# Side-chain swaps in a minibinder for a small secreted fungal protein

The target is a small secreted protein from leotiomyceta, or possibly one domain of it: MQFSLAFLAAVLSATSVSAAPAPAVNMMAASPQWTIENMQRSCAKDDSSCTWNFKIDTHKGAATGCKYVVKGSKASQRNGGPVKCGDYTITSGWSGQFGPGNGFTTFSVVSSKRQIVWPAYTDKQVSSGKVVKPDQSYTPANLPK

The starting binder is a helical protein of 71 residues: QRLRDYNFAKGMIELLVRLLREKAGGDEEAVRELREALEEKLEEFMERGMNPEENLDDFLEIYKRFAKRFQ

This is the structural model for those sequences.
């Protein structure tokens, strides 16, 4: 029973937490996650190119729009990048190692301040040009100088 | 080469975490535990000088253990 008992314990802890500094610091004071918004892949019918459209939202200003294109035979299964989108450099790689129908693409999204997130999507999640919902958020890491 | 392989493994970890979250029905503790296990495995590979991309099956096996709870 994964939620009822644990939820009740969390509620009881919340009453105790009312007497102590709220862990809301984890929600309010922590560095914001980056959200990859409206991720969508559109591929040509002959798979000669795939365009990935998305926004990078660090929640510290306007989100950055990105149109990231991979071209070539079987473009939906190709590695891509580097491509610049505003302050970010984007690369991608595709893998089919888990068998047919289980393909996936991983990205690296690196800012000029050397922070990075690694969004990833299955072929199923982006099939037929559908927009990935909900939007996915990731905690950035720092790259060494 | 090694930076590219590391980035690929990090992306796979993010994917597996998301896949478990979709099965877990709000059990965020299980999701956090999976992430910690996968990150620890990646760190082990890096400390031992192993190529994480050549050992991706280890990540999948860890994921499968967690996912069994939600079948």
């Amino acid at each position: 029973m994964q939620f009822s008992l644990a939820f009740l314990a969390a509620v009881l802890s919340a009453t105790s937490v009312s007497a102590a500094p709220a862990p809301a610091v984890n929600m309010m004071a922590a560095s914001p996650q980056w959200t990859i918004e409206n991720m969508q892949r559109s591929c040509a019918k002959d798979d000669s190119s795939c365009t990935w459209n998305f926004k990078i939202d660090t929640h510290k200003g306007a989100a950055t729009g990105c149109k990231y294109v991979v071209k070539g035979s079987k473009a939906s299964q190709r590695n891509g990048g580097p491509v610049k989108c505003g302050d970010y450099t984007i690369t991608s790689g595709w893998s089919g190692q888990f068998g047919p129908g289980n393909g996936f693409t991983t990205f690296s999204v690196v800012s000029s301040k050397r922070q990075i997130v690694w969004p990833a999507y299955t072929d199923k999640q982006v099939s037929s040009g559908k927009v990935v919902k909900p939007d996915q958020s990731y905690t950035p890491a720092n790259l060494p100088k | 080469q090694r930076l590219r392989d590391y980035n690929f493994a990090k992306g796979m970890i993010e994917l597996l975490v998301r896949l478990l979250r979709e099965k877990a029905g709000g059990d965020e503790e299980a999701v956090r535990e999976l992430r910690e296990a996968l990150e620890e495995k990646l760190e082990e590979f890096m400390e031992r000088g192993m190529n994480p991309e050549e050992n991706l099956d280890d990540f999948l096996e860890i994921y499968k253990r967690f996912a069994k709870r939600f079948q």

The site lies mostly on the target's strands, where G93, W94, S95, F104 and T106 form one patch and A120, Y121, T122, Q136 and Y138 extend it. Target loops add N79, Q97, F98 and W118, and a helix adds Q125. The binder meets this surface with helices 1 and 3.

All structures and binding outcomes described here are computed, and none is measured. Each step is compared with the reference, the best design up to that point. Residues below belong to the binder unless marked as the target's.

## Step 1: L15F

L15, on helix 1, rests against target F104, A120 and T122. Phenylalanine here is predicted to diminish binding sharply. No reliable pose emerges, which suggests that the ring is too bulky for the space leucine fills.

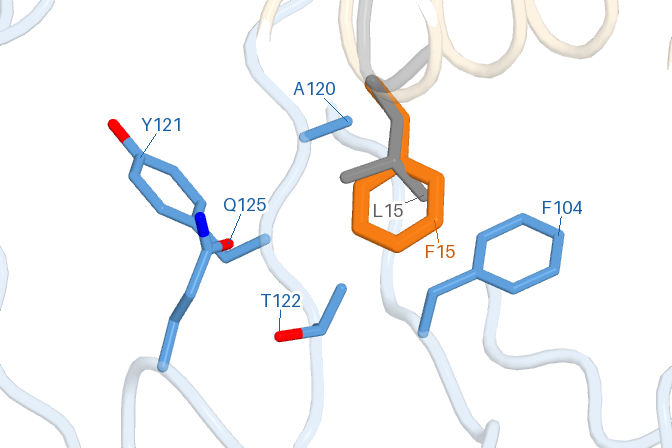
L15F is laid onto the earlier pose beside target F104, A120 and T122, with the old side chain gray, the new one orange and target residues blue. The close-ups each come from a single predicted structure, whose polar contacts are dashed; a bond that most other predictions lack is treated as absent in the text.

## Step 2: E14P/L60I

E14, on helix 1, lies against target W118 and Y138, while L60, on helix 3, meets target F98. The pair brings a large predicted loss, with no dependable placement of the binder. Proline may disrupt helix 1, though neither swap is tested alone.

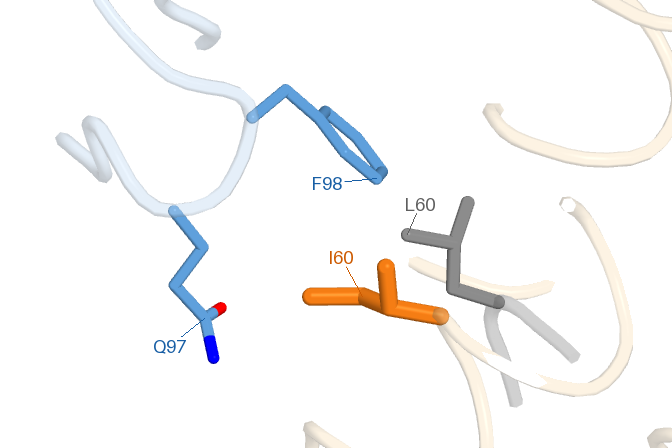
L60I is shown with target Q97 and F98.

## Step 3: A24G

A24, on helix 1, has no lasting contact with the target. The prediction is essentially unchanged, and alanine stays. Glycine makes no steady contact either, and F8 loses its touch on target G93 at no evident cost.

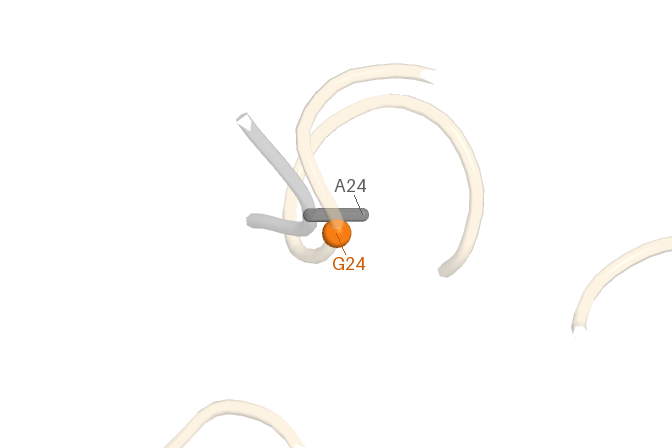
A24G is shown with no target residue near enough to draw.

## Step 4: R18P/L60E

R18, on helix 1, leans on target Q136, and L60 on target F98. This variant comes out far behind in the prediction and has no credible pose. Proline in a helix or a charge beside an aromatic ring could be costly, but their shares cannot be separated.

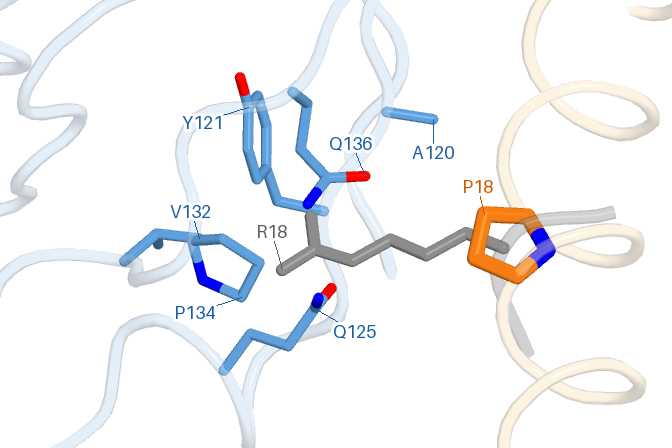
R18P appears near target A120, Q125 and Q136.

## Step 5: D57A

D57, on helix 3, only grazes target Q97 and F98. Alanine performs about equally in silico and is not kept. It has no stable partner, while E53 gains a backbone hydrogen bond with target Q97. The aspartate seems dispensable.

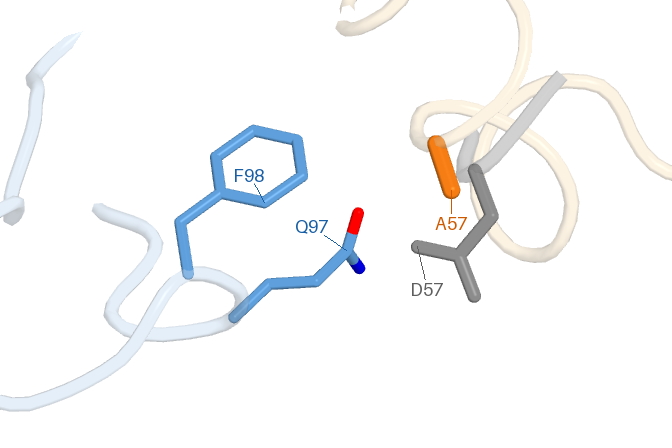
D57A is shown beside target Q97 and F98.

## Step 6: L60M

L60 sits against the ring of target F98. Methionine is predicted to boost binding, and this variant becomes the reference. The partner is still target F98, so the likely benefit is a flexible, unbranched chain that fits the ring better.

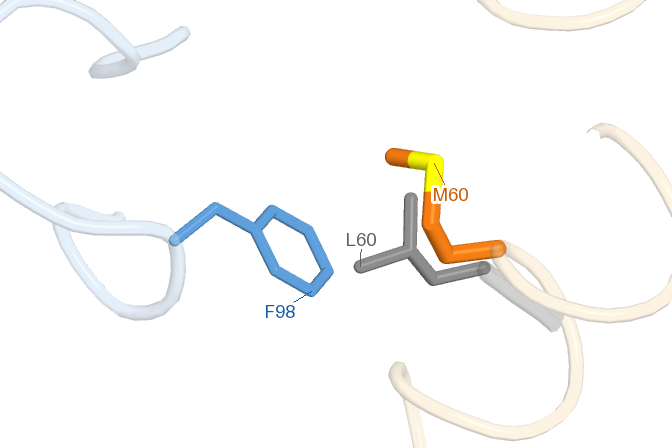
L60M is shown with target F98.

## Step 7: M12L/E28M

M12, on helix 1, touches target F98 and F104, while E28, on helix 2, has no regular partner. Predicted binding holds level, and the reference stands. Leucine keeps both aromatic contacts, suggesting that either nonpolar chain serves, although R18 loses a hydrogen bond to target Q125.

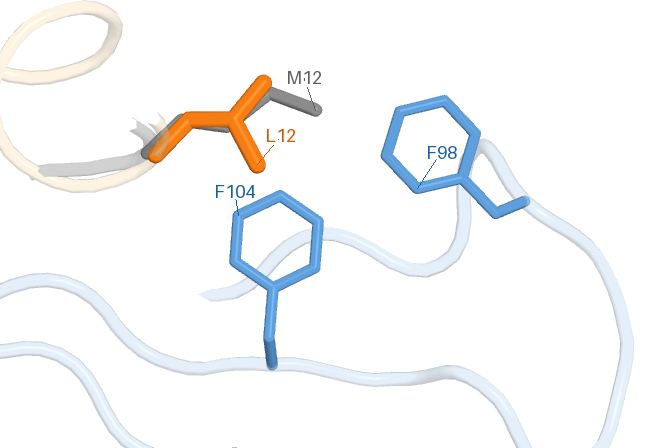
M12L appears beside target F98 and F104.

## Step 8: R4S/R18Y

On helix 1, R4 hydrogen-bonds to target N79, and R18 bonds to target Q125 while resting on target Q136. The variant underperforms in silico. Serine loses hold of target N79, and tyrosine lies against target Q125 and Q136 without the hydrogen bond. The binder shifts, bringing L56 onto target F98 but drawing F8 off target G93, W94 and T106. Either arginine may help to hold the original pose.

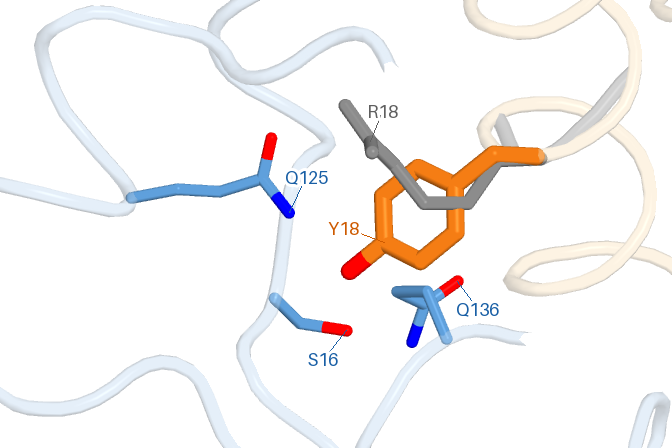
R18Y is shown near target Q125 and Q136, with the old binder laid onto the new pose.

## Step 9: L3E/M50I

Neither L3, on helix 1, nor M50, in a loop, engages the target steadily. The result is a predicted gain, and both swaps enter the reference. The new residues also lack steady partners, so the contacts do not explain it.

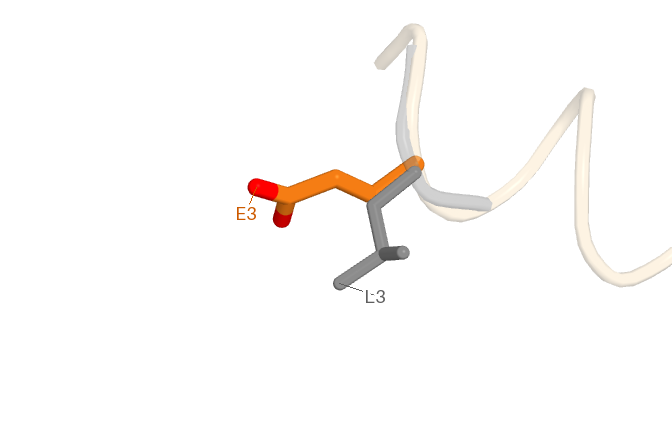
L3E is shown with the old binder laid onto the new pose and no target residue in drawing range.

## Step 10: R18M

R18 now hydrogen-bonds to target Q125 and the backbone of target A120, and lies along target Q136. A large predicted loss follows the swap. Methionine merely rests on target Q125, and the pose moves: Y6 meets target W118, while F8 leaves target G93, W94 and T106. A long nonpolar chain apparently cannot replace arginine's hydrogen bond donors.

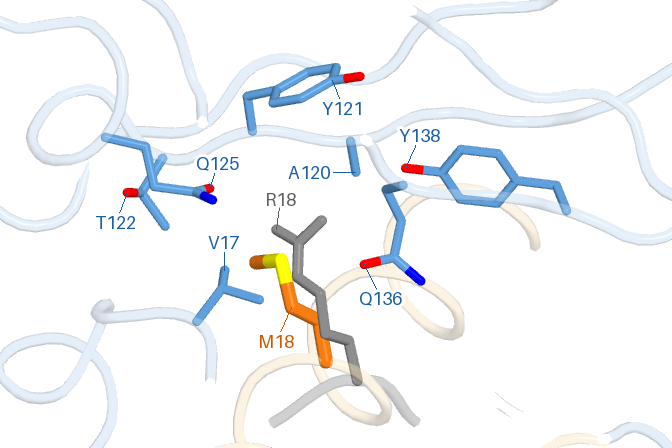
R18M appears among target A120, Q125, Q136 and Y138.

## Step 11: K10R/L19Q

On helix 1, K10 lies against target W118 and L19 against target L12. The prediction is about even, so neither swap is retained. Arginine keeps the tryptophan contact, glutamine brushes target T122, and R18 adds hydrogen bonds to target Q136 and Y138. Extra hydrogen bonds need not yield a net advantage.

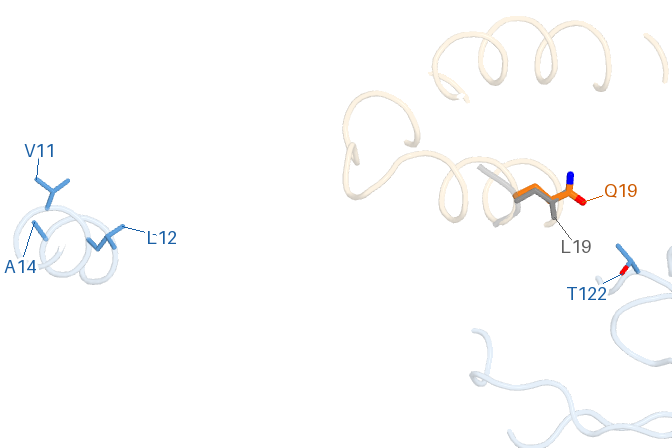
L19Q is shown near target L12 and T122.

## Step 12: K10Q/E14D

K10 and E14 both touch target W118, and E14 also reaches target Y138. Together the swaps are predicted to diminish binding greatly. Glutamine stays on target W118, but aspartate scarcely reaches either ring. F8 loses target W94, although R18 gains a bond to target Y138. The shorter chain at position 14 is a plausible cause, but the lost charge at position 10 may also matter.

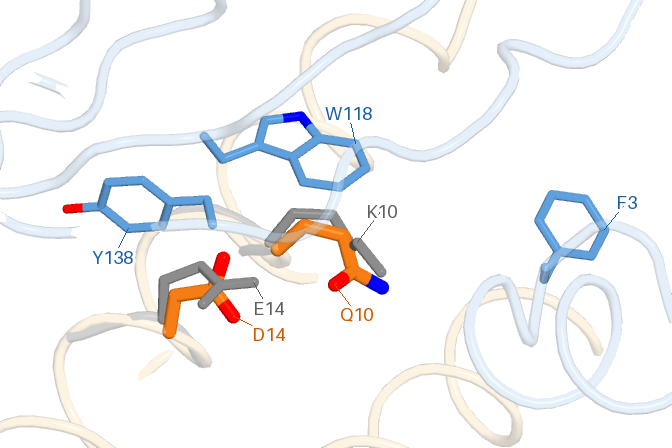
E14D and K10Q are shown with target F3, W118 and Y138.

## Step 13: G11A/E14Y

G11, on helix 1, lightly touches target T106, W118 and A120, and E14 lies on target W118 and Y138. The variant underperforms severely in silico, with no trustworthy pose. Both swaps add bulk where the helix approaches the target, so either could crowd the interface.

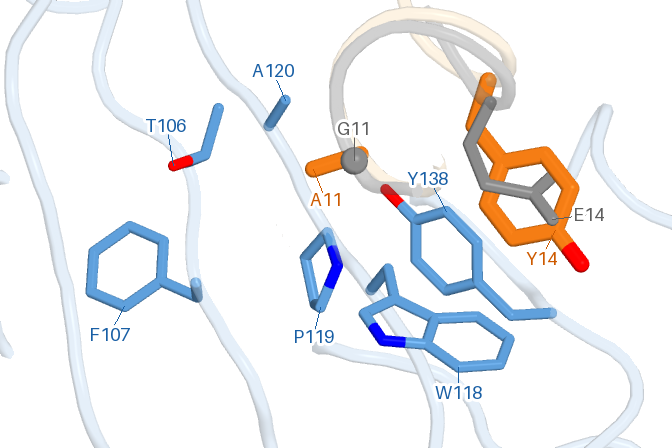
E14Y and G11A appear near target T106, W118, A120 and Y138.

## Step 14: K64S

K64, on helix 3, rests on target F3, outside the main site. Serine comes out far behind in the prediction. It makes no lasting contact, and F8 parts from target W94. Lysine's long hydrocarbon stem may provide support that serine is too short to give.

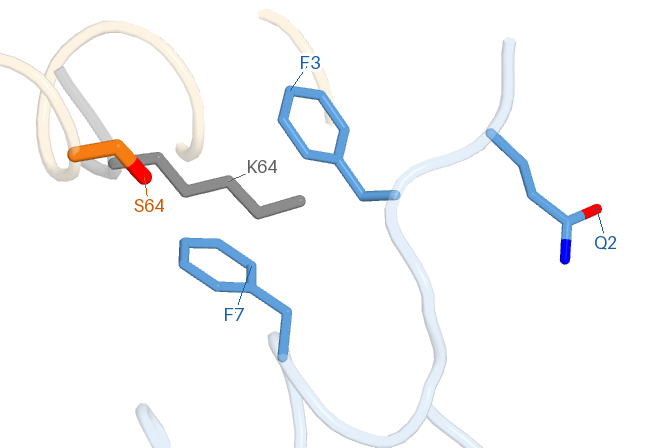
K64S is shown with target Q2, F3 and F7.

## Step 15: R18P/E53R

R18 engages target A120, Q125 and Q136, while E53, on helix 3, just brushes target Q97. Predicted binding hardly moves, and the reference stays. Proline only skims target V17, but R53 hydrogen-bonds to target N79 and the backbone of target W94, and R4 to the backbone of target G81. These new bonds may offset the removal of R18.

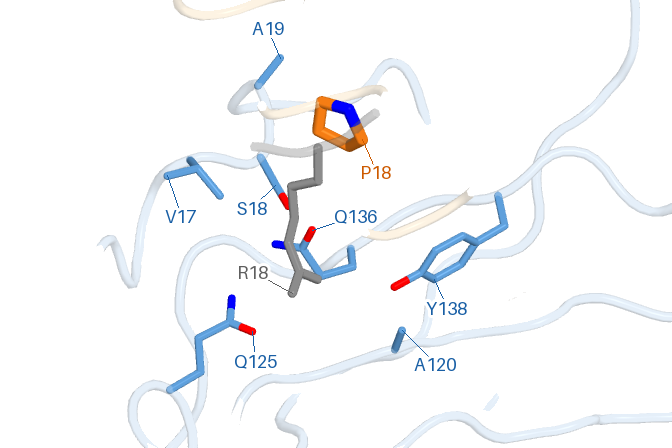
R18P appears near target V17, A120, Q125 and Q136.

## Step 16: F8M/E61Q

F8, on helix 1, covers target G93, W94, S95, F104 and T106, while E61, on helix 3, has no steady partner. The pair outperforms the reference in silico and replaces it. Methionine covers the same patch except target T106, and Q61 remains unengaged. R4 settles against target N79, R18 bonds to target Q136 and E53 to target Q97, while E14 leaves target W118. A more pliable residue at position 8 may let the helix seat better.

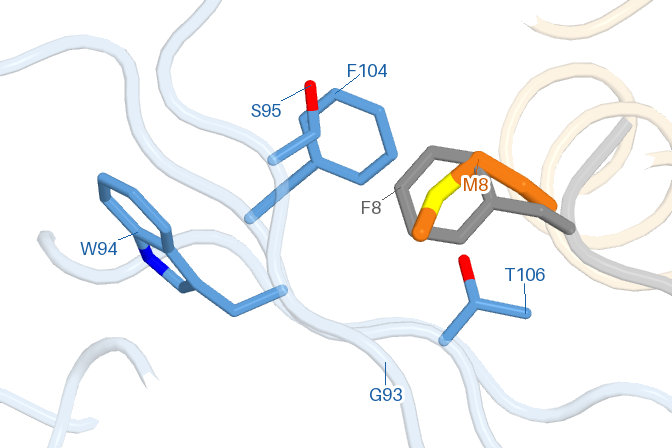
F8M is shown with target G93, W94, S95, F104 and T106.

## Step 17: M8F/E53R

M8 lies on target G93, W94, S95 and F104, and E53 hydrogen-bonds to target Q97. There is no appreciable predicted change, and the pair is not adopted. Phenylalanine regains target T106, and R53 again bonds to target N79 and the backbone of target W94. Among other adjustments, E14 returns to target W118 and L15 loses target A120 and Y121. The swaps may each be neutral, or they may cancel.

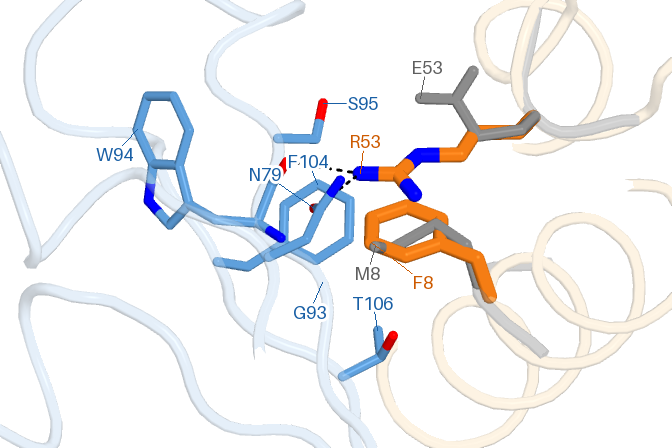
M8F and E53R are shown near target N79, W94 and F104, with the old binder laid onto the new pose.

## Step 18: M8F

M8 again starts on target G93, W94, S95 and F104. Phenylalanine alone gives a predicted loss. It reaches target T106 and E14 regains target W118, but R4 no longer rests on target N79 and E53 loses its bond to target Q97. This supports methionine as a contributor in step 16 and suggests that E53R compensates for the ring in step 17.

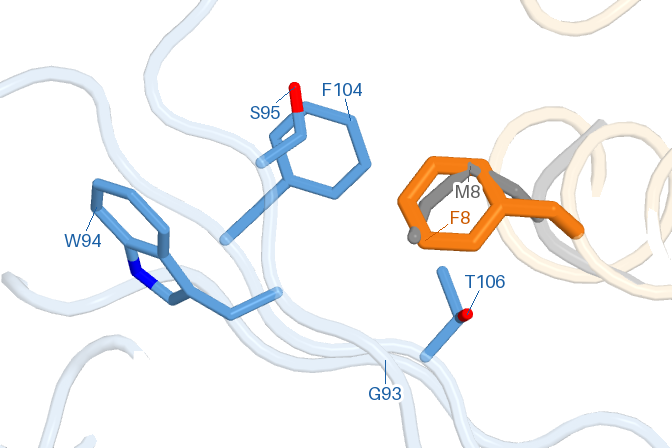
M8F appears beside target G93, W94, S95, F104 and T106.

## What the target wants from a binder

The best design comes from step 16. It carries L3E/F8M/M50I/L60M/E61Q and comes out far ahead of the start in the prediction, with a confidently modelled interface.

Its sequence is: QRERDYNMAKGMIELLVRLLREKAGGDEEAVRELREALEEKLEEFMERGINPEENLDDFMQIYKRFAKRFQ

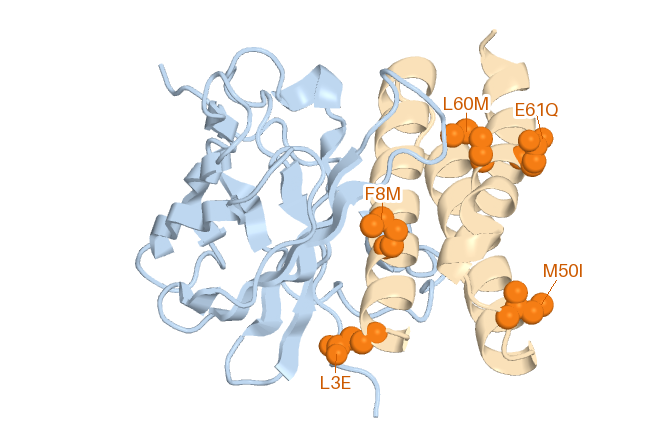
The whole final complex has the target in pale blue, the binder in pale orange and the side chains that differ from the start as orange spheres.

The predictions favor a nonpolar face on helix 1 around target F98 and F104: methionine at position 8, methionine or leucine at 12, and leucine at 15. Beside it, N7 and K10 meet target W118, E14 reaches target Y138, and G11 leaves room for close approach. Arginines flank this face, R4 at target N79 and R18 bonding to target A120, Q125 and Q136.

On helix 3, they favor methionine over leucine at 60 and lysine over serine at 64, although neither is a main contact in the final model. L56 covers target Q97 and F98, and position 53 offers hydrogen bonds through glutamate or, in some combinations, arginine.

They disfavor phenylalanine at 15 and, less strongly, at 8, as well as removing R18 without new polar contacts elsewhere. Replacing E14 with proline, aspartate or tyrosine also looks risky, though that evidence comes only from paired swaps.